# Mutating a helical minibinder against RusA

An arginine on a loop of RusA, the crossover junction endodeoxyribonuclease, dominates this binding site. Both helices of a 63-residue minibinder start out against it, using its long side chain for packing and its charged tip for polar bonds.

Target sequence: MEEMRIILPIEPKPQSRPRFARRGNYVQTYEDRAMKEYKNQVKNYFRKSRAKLIEKGPISAHVTFYIHPPKSALSNKQKRLEVELERKYCDKKPDLDNYFKAVTDAAEGILYKNDGQIAVMVCQKLYSMRPRTELEITSLEEQV

Starting binder: QNEKMIKNLKRWIRQLEEEIEEAEEIVENETDPKTVAFYANEVVPKLRQQLEEFEEALEFLEQ

Every structure here is predicted, and every verdict on binding is computed from it rather than measured. Each variant is compared with its template, the best design so far. Mutations are always in the binder.

## Lys4 to Met, Glu19 to Asp, Phe54 to Gln

On helix 1, Lys4 grazes target Gln41 and Glu19 forms a salt bridge with that arginine, Arg130. On helix 2, Phe54 rests against target Ile7, Arg130 and Arg132. Predicted affinity is far lower. Met4 reaches target Ile10, but Asp19 loses the bridge and sits near the target's acidic Glu84, while Gln54 only brushes Arg132. Either loss could be responsible.

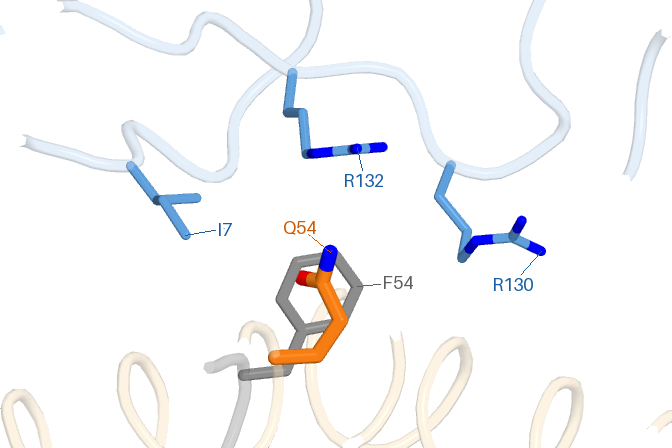
Phe54 to Gln, with the old side chain gray, the new one orange, and target Ile7, Arg130 and Arg132 blue. Here and below, any dashes link polar atoms that lie close in one sampled model; the description keeps to bonds found in a majority of the models.

## Tyr39 to His

Tyr39, on helix 2, only skims target Leu81. The mutation leaves predicted affinity about unchanged. Histidine makes the same glancing contact, suggesting that neither ring contributes much.

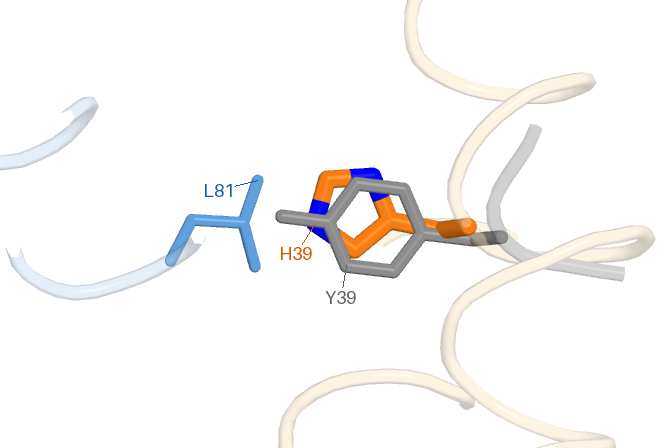
Tyr39 to His beside target Leu81.

## Trp12 to Tyr, Leu16 to Asp, Gln50 to Asp

Trp12, on helix 1, lies against target Pro9, Arg130, Pro131 and Arg132. Binder Leu16 also leans on Arg130, and Gln50, on helix 2, hydrogen-bonds to target Glu86 and Arg130. This variant is a much poorer predicted binder. It docks differently, with Tyr12 against target Arg17, Pro18 and Phe20, Asp16 paired with Arg17, and Asp50 lacking a steady partner. Disturbing several neighbors of target Arg130 probably undermines the original placement.

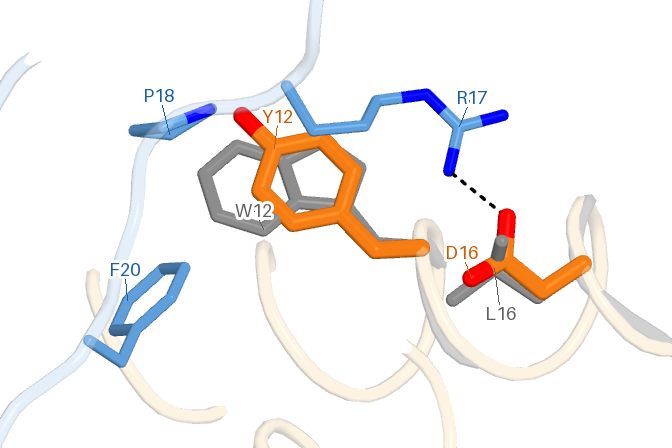
Trp12 to Tyr and Leu16 to Asp near target Arg17, Pro18 and Phe20, with the old binder laid onto the new pose.

## Phe38 to Tyr, Gln50 to Asp, Phe60 to Glu

Along helix 2, Phe38 covers target Leu81 and Leu85, Gln50 bonds to target Glu86 and Arg130, and Phe60 meets target Lys48, Ser49 and Arg50. Together, the mutations are expected neither to help nor to hurt. Tyr38 keeps both leucines, Glu60 retains only Arg50, and Asp50 gives up its hydrogen bonds to sit near Glu86, a like charge. The lost contacts may be dispensable, or offset by gains such as binder Met5 reaching target Leu8.

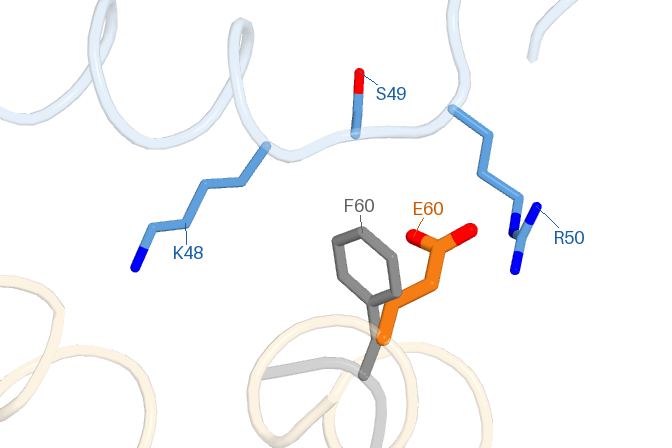
Phe60 to Glu with target Lys48, Ser49 and Arg50.

## Leu61 to Lys

Near the end of helix 2, Leu61 touches target Tyr45 and makes a backbone hydrogen bond to target Lys48. Predicted affinity stays about level. Lys61 still lies on Tyr45 and bonds to the backbone of both residues, although binder Glu53 loses its salt bridge to target Arg5. Lysine's hydrocarbon stem can plausibly stand in for leucine.

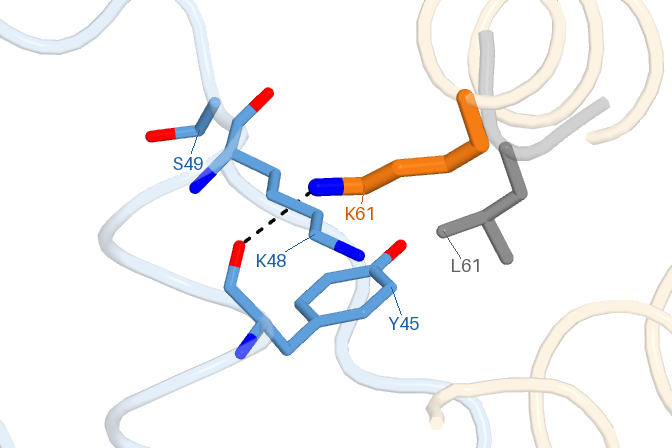
Leu61 to Lys beside target Tyr45, Lys48 and Ser49.

## Trp12 to Val

Here Trp12 alone changes, at its seat against target Pro9 and the stretch from Arg130 to Arg132. The mutation is expected to hurt badly. The binder can no longer be placed reliably, probably because a small, branched side chain cannot span the surface that a ring covers.

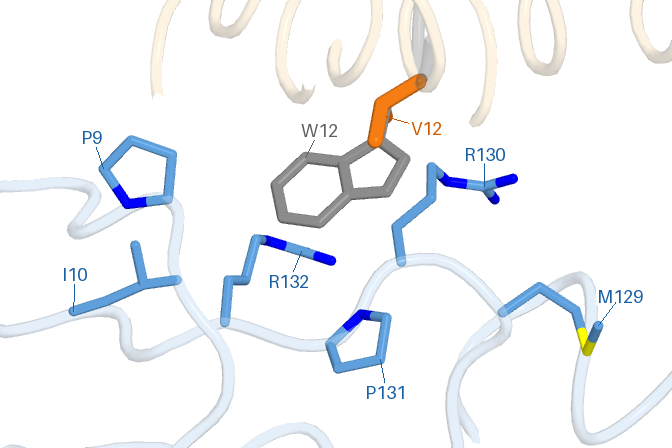
Trp12 to Val, laid onto the template's pose, with target Pro9, Ile10 and Met129 through Arg132.

## Ala57 to Val

Ala57, on helix 2, scarcely reaches target Tyr45. The variant is a better predicted binder and becomes the template. Val57 settles against target Ile7 and Tyr45, while binder Phe54 lets go of Ile7. The added methyl groups likely fill hydrophobic space that alanine leaves open.

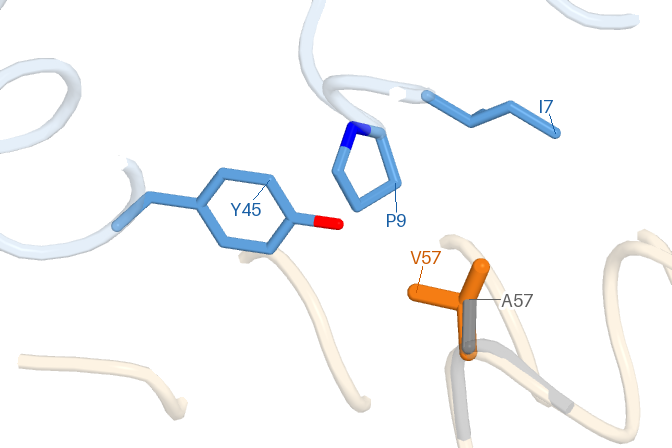
Ala57 to Val among target Ile7, Pro9 and Tyr45.

## Trp12 to Tyr

In the Val57 template, Trp12 still spans target Pro9, Arg130, Pro131 and Arg132. With tyrosine, predicted affinity is much lower. The binder again shifts, bringing Tyr12 to target Arg17, Pro18 and Phe20. In this background, the smaller ring seems insufficient to hold the original arrangement.

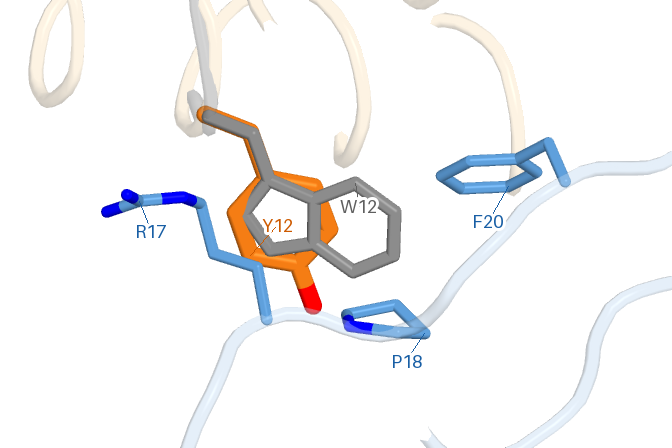
Trp12 to Tyr near target Arg17, Pro18 and Phe20, with the old binder superimposed on the new pose.

## Asn8 to Tyr, Gln50 to Trp, Val57 to Trp

Asn8, on helix 1, hydrogen-bonds to the backbone of target Pro9. Gln50 engages target Glu86 and Arg130, and Val57 contacts target Ile7 and Tyr45. The result is a far poorer predicted binder, with no dependable docking. Bulky rings may overcrowd the interface, though no single mutation can be blamed.

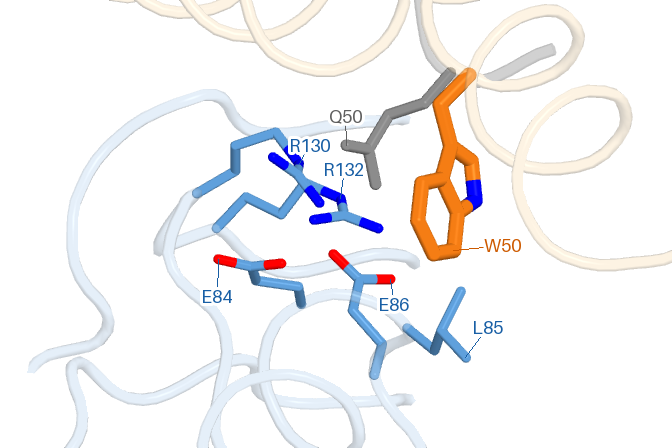
Gln50 to Trp with target Glu84, Leu85, Glu86, Arg130 and Arg132.

## Gln15 to Met

Gln15, on helix 1, lightly brushes target Met129 and Arg130. Predicted affinity hardly moves. Met15 makes fuller contact with Met129, but this nonpolar pairing apparently adds little, and the template keeps glutamine.

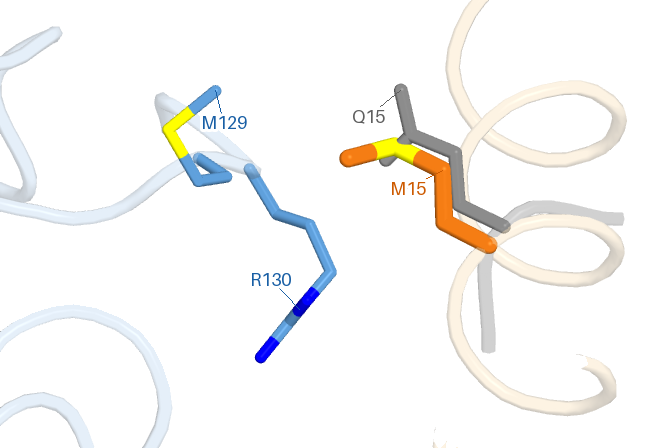
Gln15 to Met beside target Met129 and Arg130.

## Leu47 to Phe

Leu47, midway along helix 2, rests on target Glu84. Phenylalanine gives a comparable predicted binder, so the template stands. The ring extends to target Leu85, while binder Gln50 stops packing against target Arg130, and the two changes may cancel.

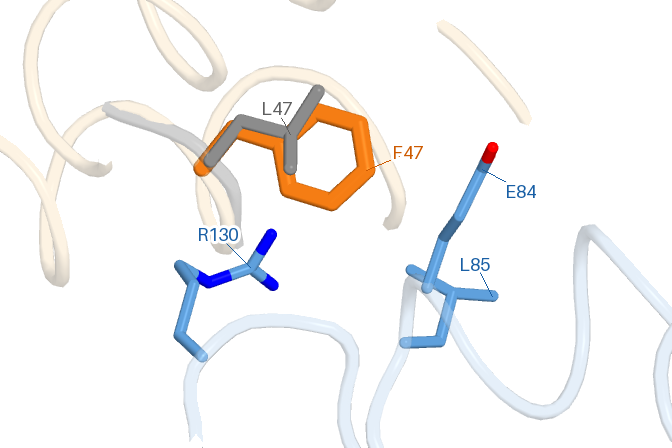
Leu47 to Phe with target Glu84, Leu85 and Arg130.

## Asn2 to Phe, Leu47 to Phe, Gln50 to Asp

Asn2, in the binder's opening loop, just grazes target Lys48. Leu47 lies on target Glu84, and Gln50 bonds to target Glu86 and Arg130. Predicted affinity is higher, and all three mutations join Val57 in the template.

Phe2 now lies across target Asn44, Tyr45 and Lys48, and Phe47 covers target Glu84 and Leu85. Asp50 loses glutamine's hydrogen bonds and puts a negative charge near Glu86. The new packing at Phe2 is a tempting explanation, since Phe47 alone changes little, but no variant isolates it, so the gain belongs to the combination.

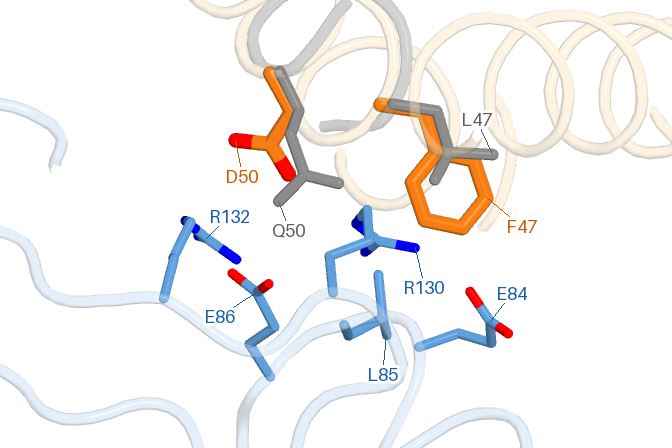
Gln50 to Asp and Leu47 to Phe with target Glu84, Leu85, Glu86, Arg130 and Arg132.

## Lys4 to Ile

Lys4, early in helix 1, has only marginal contact with target Ile10 and Gln41. The swap is expected to make little difference. Isoleucine engages them no more closely, so this position probably lies at the rim of the interface.

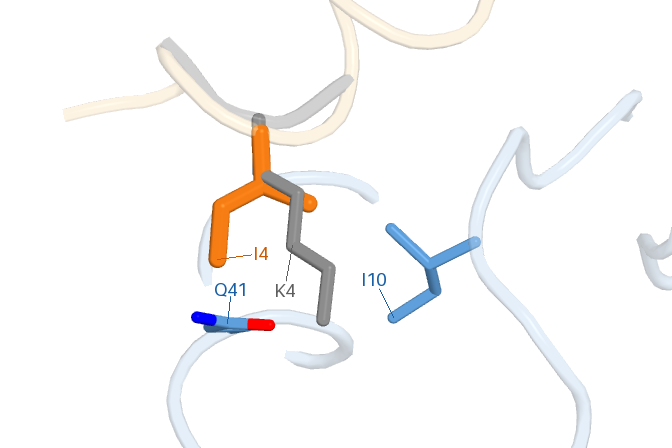
Lys4 to Ile near target Ile10 and Gln41.

## Gln15 to Trp, Phe54 to Asp, Leu61 to Val

Gln15 skims target Met129 and Arg130, Phe54 lies against target Arg130 and Arg132, and Leu61 meets target Tyr45 and Lys48. This set is expected to hurt severely, and no convincing placement emerges. Aspartate might look suited to the arginines, but it cannot offer the flat face of a ring. That reading fits the earlier Gln54 variant, although other mutations accompany both replacements.

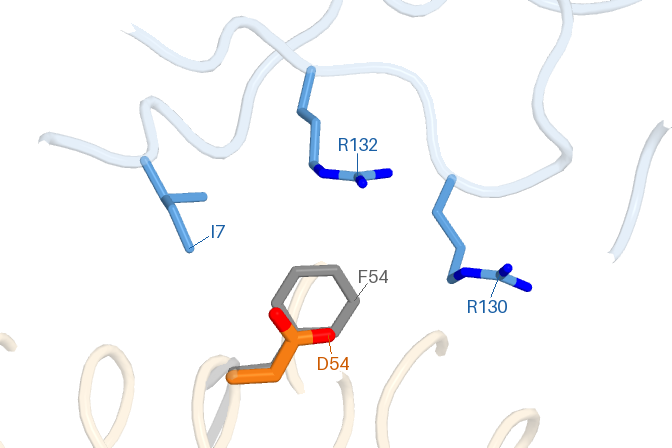
Phe54 to Asp, laid onto the template's pose, with target Ile7, Arg130 and Arg132.

## Trp12 to Tyr alongside Phe2, Phe47 and Asp50

Trp12 has the same target partners in this template: Pro9, Arg130, Pro131 and Arg132. This time predicted affinity is about the same, and tryptophan stays. Tyr12 remains against Arg130 and Pro131 and hydrogen-bonds to the Pro131 backbone. Binder Gln15 adds a bond to the backbone of target Met129, and binder Phe54 regains target Ile7. The template's broader packing elsewhere may hold the binder in place well enough for a smaller ring to serve.

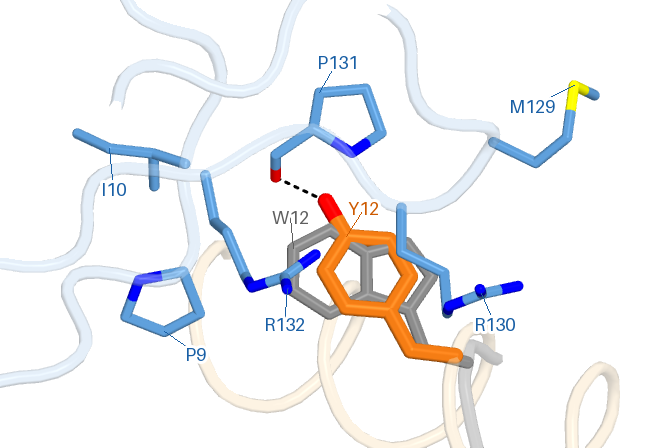
Trp12 to Tyr with target Pro9, Ile10 and Met129 through Arg132.

## Lys4 to Ile, Tyr39 to His, Val57 to Thr

Lys4 brushes target Ile10 and Gln41, Tyr39 skims target Leu81, and Val57 sits against target Ile7. The variant is an essentially equal predicted binder and is not carried forward. Ile4 remains marginal, His39 has no lasting contact, and Thr57 only grazes target Ile7 and Tyr45. Threonine preserves valine's branched shape, and binder Phe54 picks up Ile7, which may compensate for the looser fit.

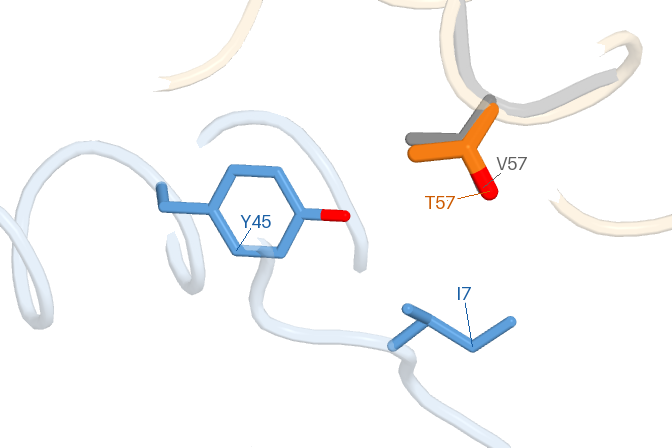
Val57 to Thr beside target Ile7 and Tyr45.

## The final design: Phe2, Phe47, Asp50 and Val57

The best design overall carries Asn2 to Phe, Leu47 to Phe, Gln50 to Asp and Ala57 to Val. It is a better predicted binder than the start, and its interface is modelled with confidence.

Final binder: QFEKMIKNLKRWIRQLEEEIEEAEEIVENETDPKTVAFYANEVVPKFRQDLEEFEEVLEFLEQ

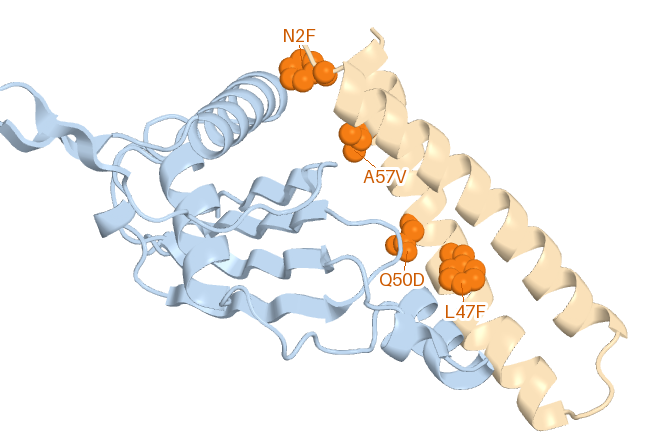
The whole final complex, with the target pale blue, the binder pale orange, and side chains that differ from the start as orange spheres.

## What RusA wants from a binder

The predictions favor aromatic rings around target Arg130, Pro131 and Arg132. Tryptophan is the dependable choice at binder position 12, where tyrosine is tolerated only in the final background. Phe54, Leu16 and the salt-bridging Glu19 complete the binder's grip on Arg130 and look worth keeping, though none is mutated alone.

They also favor nonpolar coverage on either side. Binder Phe2, Met5, Val57 and Leu61 cover the surface around target Ile7 and Tyr45. A modest, branched side chain suits position 57, and lysine is tolerated at 61. Toward the other end, binder Phe38, Val43 and Phe47 gather around target Leu85. Binder Glu42, Lys46 and Glu53 pair with target Arg87, Glu86 and Arg5, respectively, but these positions are never mutated. Binder positions 4, 15 and 39 accept the single replacements tried without predicted gain, and position 50 can do without its hydrogen bonds.

The predictions argue against a small aliphatic side chain at position 12. With less certainty about the individual culprits, they also disfavor short polar or acidic replacements at 16 and 54, and large rings introduced together at 8, 50 and 57.